The target is a DOMON-like domain-containing protein from the bacterium *Phenylobacterium* sp.; the chain shown may be one domain of it. The binder is a 63-residue minibinder. Every structure and every binding outcome described here was computed, and none was measured.

Target sequence: MKLAPLTCHPNTPSIITAVEVEMGRPQPAVLALRYRVTDPKRALVIPPAAVGERRDDLWKRTCFEAFICIPGGEAYYELNLSPSTHWAAYRFDSFRAGMADADGIISPRLDWLKTDNGFELRTLTDLSGMAGLPLDAPWRLGLTAVIEDGPDQLSYWALTHPPGVQDFHNAEGWTAEV

Starting binder sequence: DPRLRASTRRVRDTALSILKEQGEEGLAKENAPAYLFAVESFPEEDTPDRRRLAAALREVLAQ

Folding the sequences together gives this model.
């Protein structure tokens, strides 16, 4: 597992102490992600627990995300992974264009845990049904979080924030490989 | 979701097969930290084989 900090976008300050992600690929088609929130003040606003299903609009509340490059073009996948254990998966043809539900997605396994100093989302996603992802080459990833720490108070955390407007779909911010 | 549990079991069973056929040396060629994360994060079954696999993965990581 490879550990990296997520950086809070400077235009969206937060009272959350830190957000980190660990990433791994235990098998050629399997993505493992662990998001950790350091929040000793318990300020994080957590969507209610549910029986995990596919849902849209998860990014409107606290939500963890992964962008997965499809090699050979501009297409990519987006995973939205909620503390509620709801999830979504989308395919885009190019930057914010041609959005559709991702065909062939196998429901991610999610587990949301309270820790001594915050929270943790543990995830395991079988991507074998998702077209265009190589089994014999690295995956290029963007790893991000939407963090709610008060009413209408969202902050945007990413491995890297490219210059300009905040946008997780900007592939210049997809700086991880597994 | 039973499919999620099946995916977790497939990851575990693959690592167990490597351990049985190739020992800790076989596991050392794999992504041991990612296997350990999968085995420990989603423990549908706390079996002797799961505990043995987790111990072997930790031994590999200690080297």
């Amino acid at each position: 597992m490879k550990l990296a900090p997520l950086t809070c976008h400077p235009n969206t300050p937060s009272i959350i102490t830190a957000v980190e992600v660990e990433m791994g690929r235990p098998q050629p088609a399997v993505l493992a992600l662990r998001y950790r929130v350091t929040d000793p003040k318990r300020a994080l606003v957590i969507p209610p627990a549910a029986v995990g299903e596919r849902r849209d609009d998860l990014w409107k509340r606290t939500c963890f995300e992964a962008f997965i490059c499809i090699p050979g073009g501009e297409a990519y996948y987006e995973l939205n992974l909620s503390p509620s254990t709801h999830w979504a998966a989308y395919r885009f043809d190019s930057f914010r264009a041609g959005m559709a539900d991702a065909d062939g997605i196998i429901s991610p396994r999610l587990d949301w845990l309270k820790t001594d100093n915050g929270f943790e989302l543990r995830t395991l996603t079988d991507l074998s049904g998702m077209a265009g992802l190589p089994l014999d080459a690295p995956w290029r990833l963007g790893l991000t979080a939407v963090i709610e720490d008060g009413p209408d108070q969202l902050s945007y955390w990413a491995l890297t924030h490219p210059p300009g407007v905040q946008d997780f779909h900007n592939a210049e911010g997809w700086t991880a490989e597994v | 979701d039973p499919r999620l549990r099946a995916s977790t079991r497939r990851v575990r069973d693959t690592a167990l097969s490597i351990l049985k056929e190739q020992g800790e040396e076989g596991l050392a060629k794999e992504n041991a930290p990612a296997y350990l994360f999968a085995v420990e994060s989603f423990p549908e079954e706390d079996t002797p084989d799961r505990r043995r696999l987790a111990a072997a993965l930790r031994e590999v990581l200690a080297q």

The site lies mainly on strands of the target, with loops at its edges. Ala32, Leu33, Leu124 and Val30 offer greasy surface, while Arg34, Arg109, Arg122, Asp111 and Asp126 bring charge. The loops contribute Arg25, Pro26 and Gln27 on one side and Gly104 to Pro108 on the other. In the starting model, two binder helices covered this surface. Leu4, Arg10, Val11 and Thr14 reached it from helix 1; Ala34, Tyr35, Phe37, Ala38 and Ser41 reached it from helix 2. The starting design was the first lead.

## Step 1: S41G

A binder given S41G was predicted to bind the target better than the current lead. Position 41 lies in helix 2, where the serine had packed against the target's Arg122. The glycine had no side chain to pack, but its backbone was modelled hydrogen bonding to Arg122. The smaller residue may have allowed that closer approach. The mutation was carried forward.

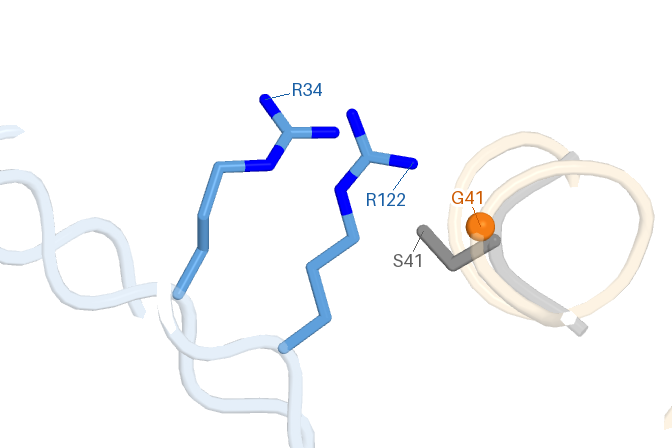
S41G in close-up, with the old side chain in gray, the new residue in orange and the target's Arg34 and Arg122 in blue. Each close-up shows one of several predicted models, with close polar atoms joined by dashes; the text goes by what most predictions agree on, which may be fewer bonds.

## Step 2: L4Q

In silico, the L4Q variant's affinity was on par with that of the current lead. Leu4, in helix 1, had only grazed Ser107, Pro108 and Arg109. Gln4 packed on all three, and its side chain hydrogen bonded to the backbone of Pro108. Elsewhere, the binder's Thr8 lost a hydrogen bond to Arg109, which may have offset the gain. The lead kept Leu4.

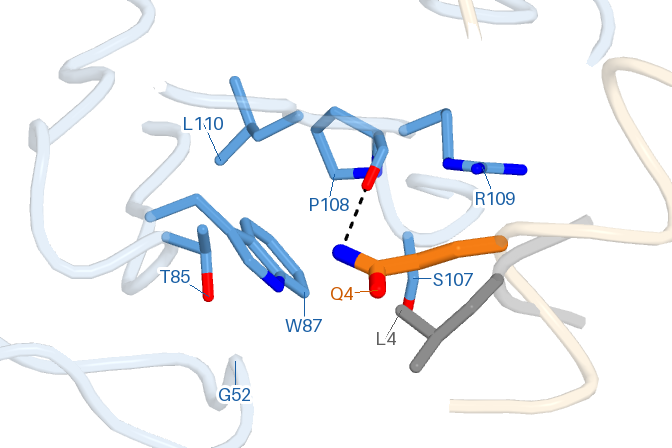
L4Q in close-up, with the target's Ser107, Pro108 and Arg109 among the residues drawn.

## Step 3: G41Y

By the model's reckoning, the G41Y variant was a far weaker binder than the current lead. Gly41 had offered only its backbone to Arg122. The tyrosine variant could not be placed reliably, so it has no contacts to interpret. A plausible reason is size: a bulky ring had to fit where almost nothing had stood. Gly41 stayed.

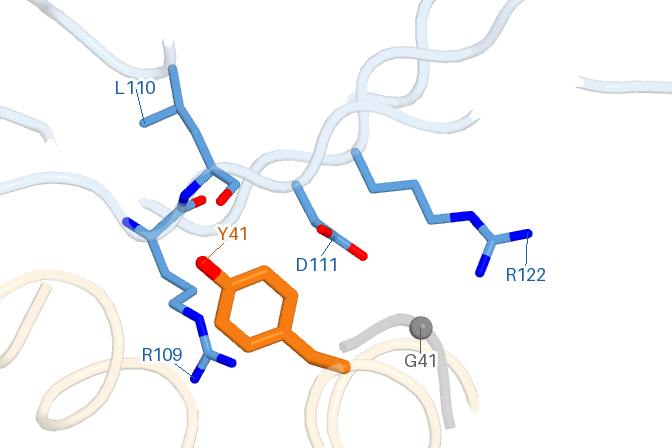
G41Y laid onto the earlier design's pose, near the target's Arg109, Asp111 and Arg122.

## Step 4: L4I

A binder given L4I was predicted to bind the target no differently from the current lead. Leucine and isoleucine are greasy side chains of equal size, and both made the same faint contacts with Gly52, Ser107, Pro108 and Arg109. So little changed in the model that an even result is unsurprising. Leu4 remained in the lead.

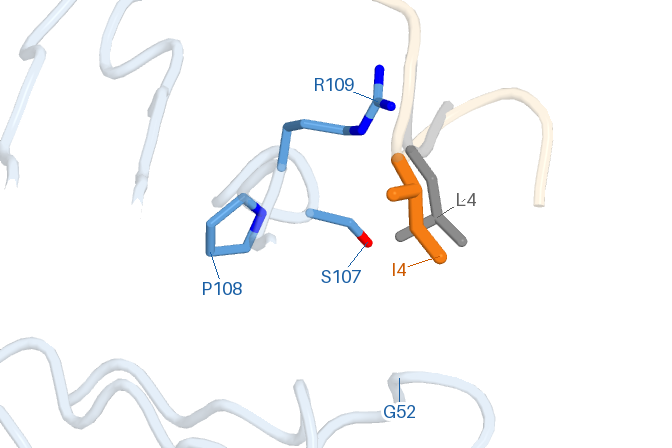
L4I in close-up, with the target's Gly52, Ser107, Pro108 and Arg109.

## Step 5: R5K and F37N

In silico, the affinity of the variant carrying R5K and F37N fell far below that of the current lead. Arg5, in helix 1, had packed on the target's Arg109 despite their like charges. Phe37, in helix 2, had covered Met1, Ala32, Arg34 and Arg122. The new model had no trustworthy placement. Losing the greasy ring could have hurt, but the two mutations came together and neither can be blamed alone. Both were dropped.

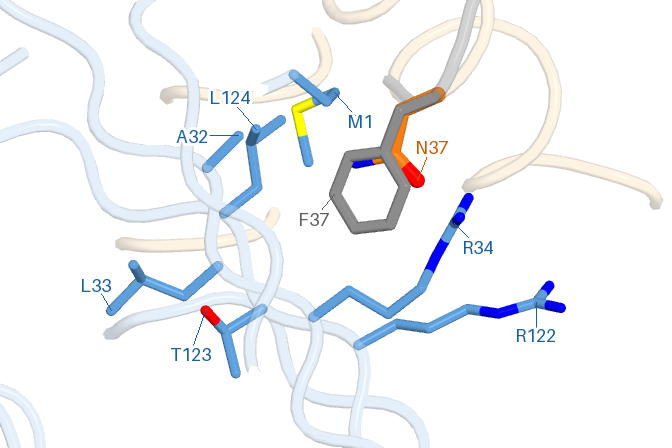
F37N, one of this step's two mutations, laid onto the earlier design's pose near the target's Met1, Ala32, Arg34 and Arg122.

## Step 6: V11E

By the model's reckoning, the V11E variant was a far weaker binder than the current lead. Val11, in helix 1, had packed on the target's Pro26 and Val30. With glutamate, the model no longer settled on a dependable position. The likely problem is a charged side chain in a spot lined by greasy ones. Val11 was retained.

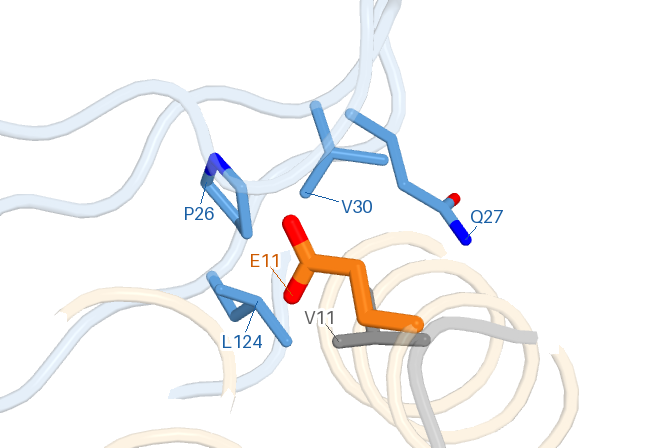
V11E laid onto the earlier design's pose, with the target's Pro26, Gln27, Val30 and Leu124.

## Step 7: A34L

A binder given A34L was predicted to bind the target about as well as the current lead. Ala34, in helix 2, had packed on Gly24 and Pro26; Leu34 packed on Ala32 and Arg34 instead, and the whole binder shifted. Ser7 gained a hydrogen bond to Asp126, while Thr8 lost one to Arg109. These exchanges may have roughly cancelled. Ala34 stayed in the lead.

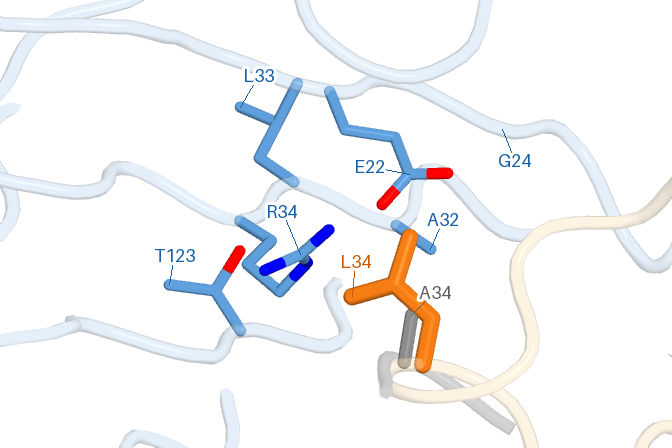
A34L, with the old binder laid onto the new pose and the target's Gly24, Ala32 and Arg34 among the residues drawn.

## Step 8: Y35D

In silico, the Y35D variant's affinity fell far below that of the current lead. Tyr35, in helix 2, had packed on the target's Pro26 and Gln27, with its side chain hydrogen bonded to the backbone of Pro26. The aspartate variant had no pose firm enough to analyze. Aspartate is small and charged, and probably could not replace the ring's broad contact. Tyr35 was kept.

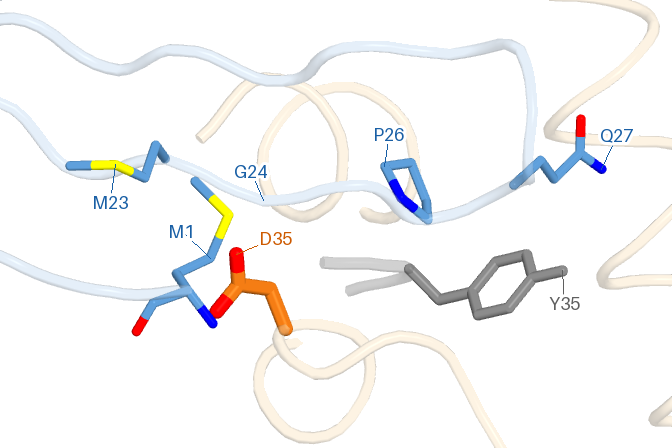
Y35D laid onto the earlier design's pose, near the target's Pro26 and Gln27.

## Step 9: F37V

By the model's reckoning, the F37V variant was a stronger binder than the current lead. The binder shifted, and position 37 exchanged Met1, Ala32 and Arg34 for Arg109, Asp111 and Leu124, while still touching Arg122. Asp1 and Arg3, at the start of the binder, gained side-chain hydrogen bonds to the backbones of Ser107 and Ile105. Valine is greasy but smaller than phenylalanine, which may have permitted the new arrangement. Val37 joined the lead.

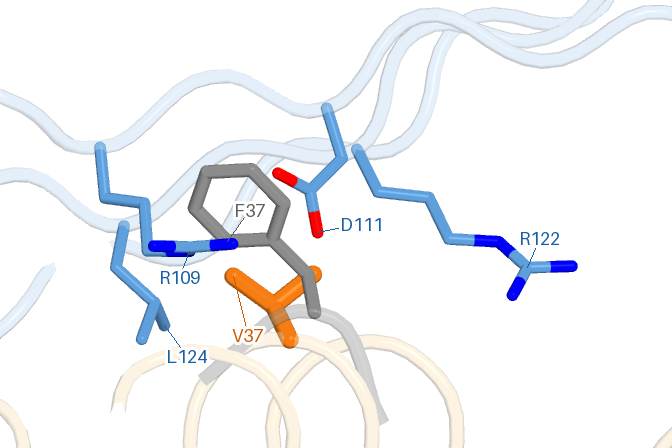
F37V, with the old binder laid onto the new pose and the target's Arg109, Asp111, Arg122 and Leu124.

## Step 10: G41S

A binder given G41S was predicted to bind the target better than the current lead. In the shifted pose, Gly41 had only skimmed Arg109. Ser41 hydrogen bonded to it through its side chain, a small polar group suited to a charged neighbor. Tyr35 also regained its hydrogen bond to the backbone of Pro26, although Thr14 lost one to Gln27. This restored the original residue at position 41, and it was carried forward.

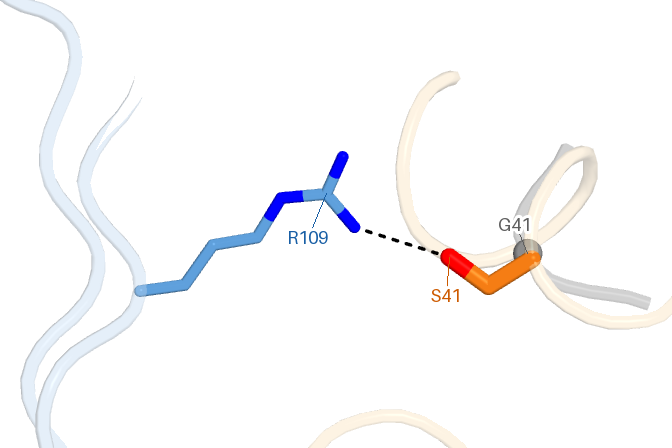
G41S, with the old binder laid onto the new pose and the target's Arg109.

## Step 11: P2E and S7F

In silico, the affinity of the variant carrying P2E and S7F fell far below that of the current lead. Position 2 had no steady target contact before or after. Ser7, in helix 1, had hydrogen bonded to Asp126; Phe7 packed on Val30, Ile106, Leu124, Thr125 and Asp126 instead. Asp1 lost its hydrogen bonds to Ser107. The added packing does not explain so large a drop, and the pair cannot be separated. Neither mutation was kept.

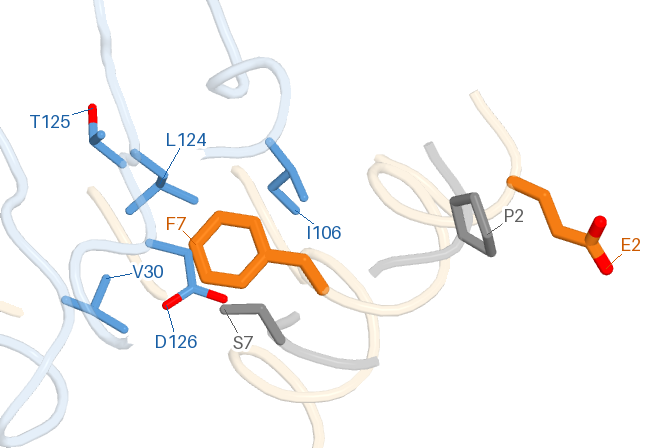
P2E and S7F in close-up, with the target's Val30, Ile106, Leu124, Thr125 and Asp126.

## Step 12: S7W

By the model's reckoning, the S7W variant was a far weaker binder than the current lead. Here position 7 changed alone. Serine's hydrogen bond to Asp126 had no readable replacement, because the tryptophan variant's placement was too uncertain. The larger side chain probably crowded a position that had held a small polar one. Ser7 stayed.

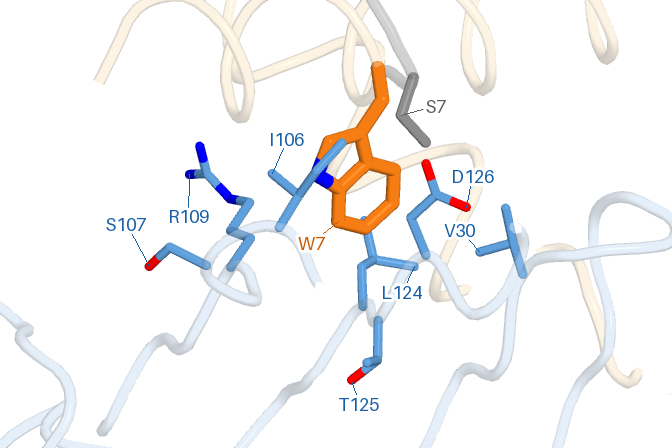
S7W in close-up, with the target's Val30, Ile106, Leu124 and Asp126 among the residues drawn.

## Step 13: S7D

A binder given S7D was predicted to bind the target far worse than the current lead. Aspartate is close to serine in size, but it carries a negative charge, as does the target's Asp126 beside it. Repulsion is the likely reason, though the model offered no settled pose to confirm it. Ser7 was retained again.

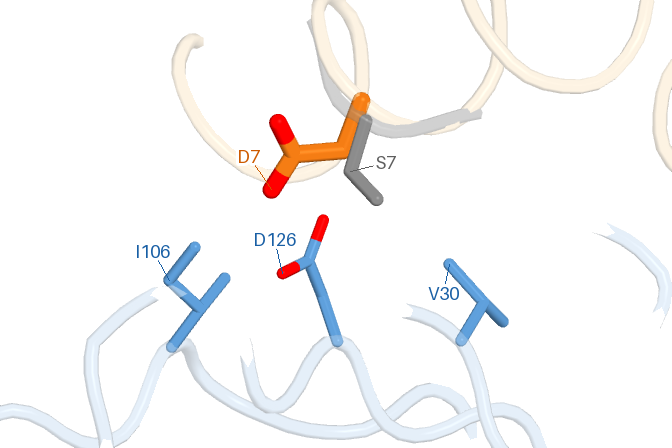
S7D laid onto the earlier design's pose, near the target's Val30, Ile106 and Asp126.

## Step 14: Y35R

In silico, the Y35R variant's affinity fell far below that of the current lead. Tyr35 had again been packing on Pro26 and hydrogen bonding to its backbone. Arginine is long and can form hydrogen bonds, but it lacks the aromatic ring and adds a positive charge. That may be why the variant found no convincing position. The lead kept Tyr35.

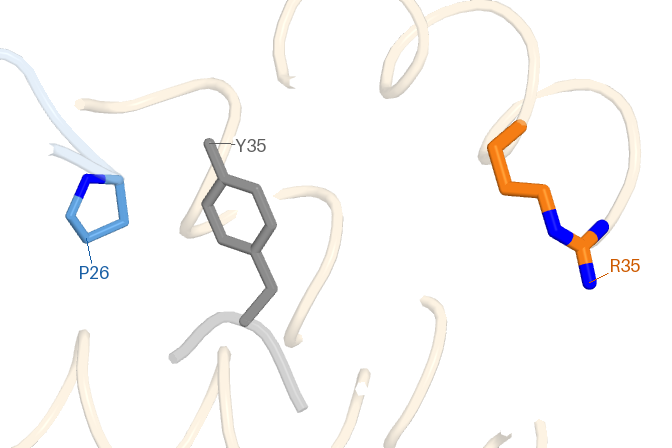
Y35R laid onto the earlier design's pose, beside the target's Pro26.

## Step 15: N31Q

By the model's reckoning, the N31Q variant was a far weaker binder than the current lead. Asn31, in helix 2, had hydrogen bonded through its side chain to the backbone of Arg25 and packed on Pro26. Glutamine carries the same amide group on a longer chain, so the extra length may have spoiled the fit. No solid pose was available to show how. Asn31 remained.

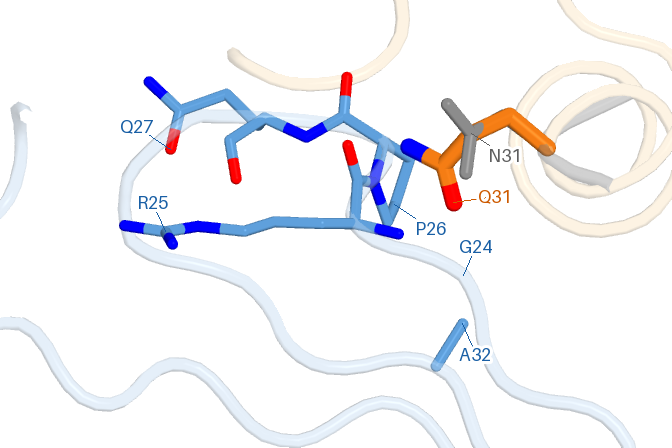
N31Q laid onto the earlier design's pose, with the target's Arg25 and Pro26 among the residues drawn.

## Step 16: P33W

A binder given P33W was predicted to bind the target better than the current lead. Pro33, in helix 2, had made no steady target contact. Trp33 packed on Ala32, Leu33, Arg34 and Arg122, and its large aromatic surface probably covered ground left open before. Asp1 lost its hydrogen bonds to Ser107, evidently a tolerable cost in the model. Trp33 entered the lead.

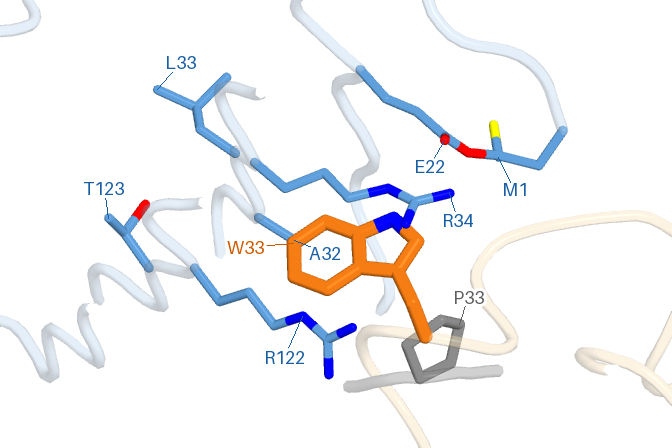
P33W in close-up, with the target's Ala32, Leu33, Arg34 and Arg122 among the residues drawn.

## Step 17: L4Q and V37F

In silico, the affinity of the variant carrying L4Q and V37F improved on that of the current lead. Gln4 hydrogen bonded to the backbones of Ser107 and Pro108 while still packing on Pro108 and Arg109. Phe37 kept valine's contacts with Arg109, Arg122 and Leu124 and added Leu110, Asp111 and Thr123. Asp1 regained its hydrogen bonds to Ser107. Greater reach at both positions may have helped, but their shares cannot be separated. Both were carried forward.

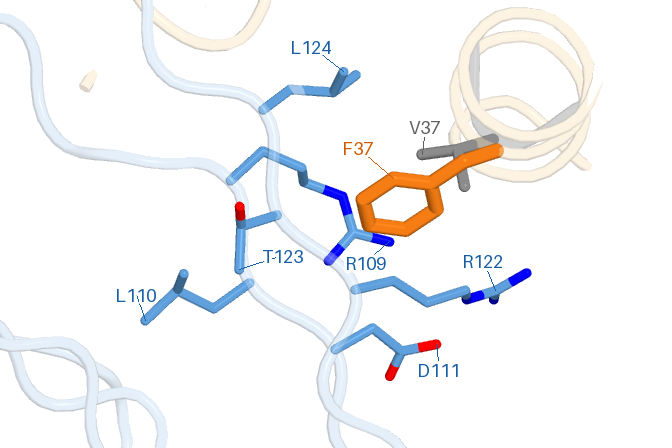
V37F, one of this step's two mutations, with the target's Arg109, Leu110, Asp111, Arg122, Thr123 and Leu124.

## Step 18: F37N

By the model's reckoning, the F37N variant was a weaker binder than the current lead. Phe37 had packed broadly across six target residues; Asn37 only brushed Arg109, Asp111, Arg122 and Leu124. The binder's Glu40 also lost its salt bridge with Arg122. A small polar side chain probably could not replace the ring's greasy surface. Phe37 stayed.

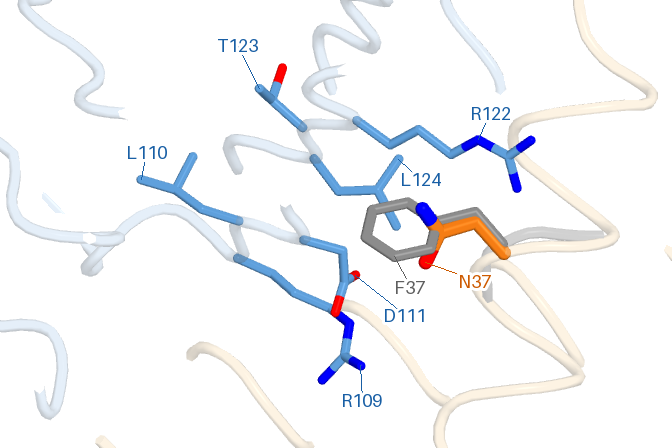
F37N in close-up, with the target's Arg109, Leu110, Asp111, Arg122, Thr123 and Leu124.

## What this target wants from a binder

The design from step 17 finished as the overall best, and its predicted binding was far better than that of the starting design.

Final binder sequence: DPRQRASTRRVRDTALSILKEQGEEGLAKENAWAYLFAVESFPEEDTPDRRRLAAALREVLAQ

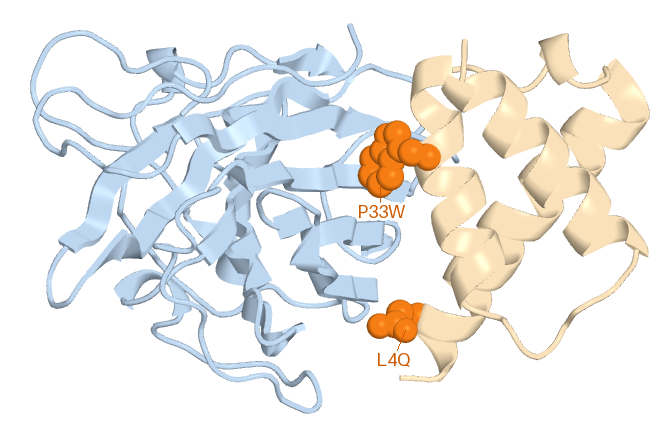
The whole final complex, with the target in pale blue, the binder in pale orange and the side chains that differ from the start as orange spheres.

Positions 37 and 41 ended with their original residues, so the final design differs from the start only by Gln4 and Trp33.

On helix 2, the predictions favor broad aromatic side chains at 33 and 35. Trp33 covers Ala32, Leu33 and Arg34, while Tyr35 sits on Pro26, where neither aspartate nor arginine could stand in. Position 37 favors a greasy residue. Phenylalanine and valine each appeared in improved designs, but asparagine lost ground when tested alone. Position 41 favors something small: glycine and serine each helped in a different setting, and tyrosine did not. Asn31 is best left alone, since even glutamine was predicted to be costly.

On helix 1, position 7 favors a small, uncharged polar residue beside Asp126; tryptophan and aspartate both fared far worse. Val11 should stay greasy against Pro26 and Val30. Position 4 is more forgiving: leucine, isoleucine and glutamine came out even when tested singly, and glutamine's part in the later gain remains uncertain.

The broader lesson is to match greasy surface with greasy or aromatic side chains, to place small polar groups beside charged residues, and to avoid bulk or like charge where the fit is tight.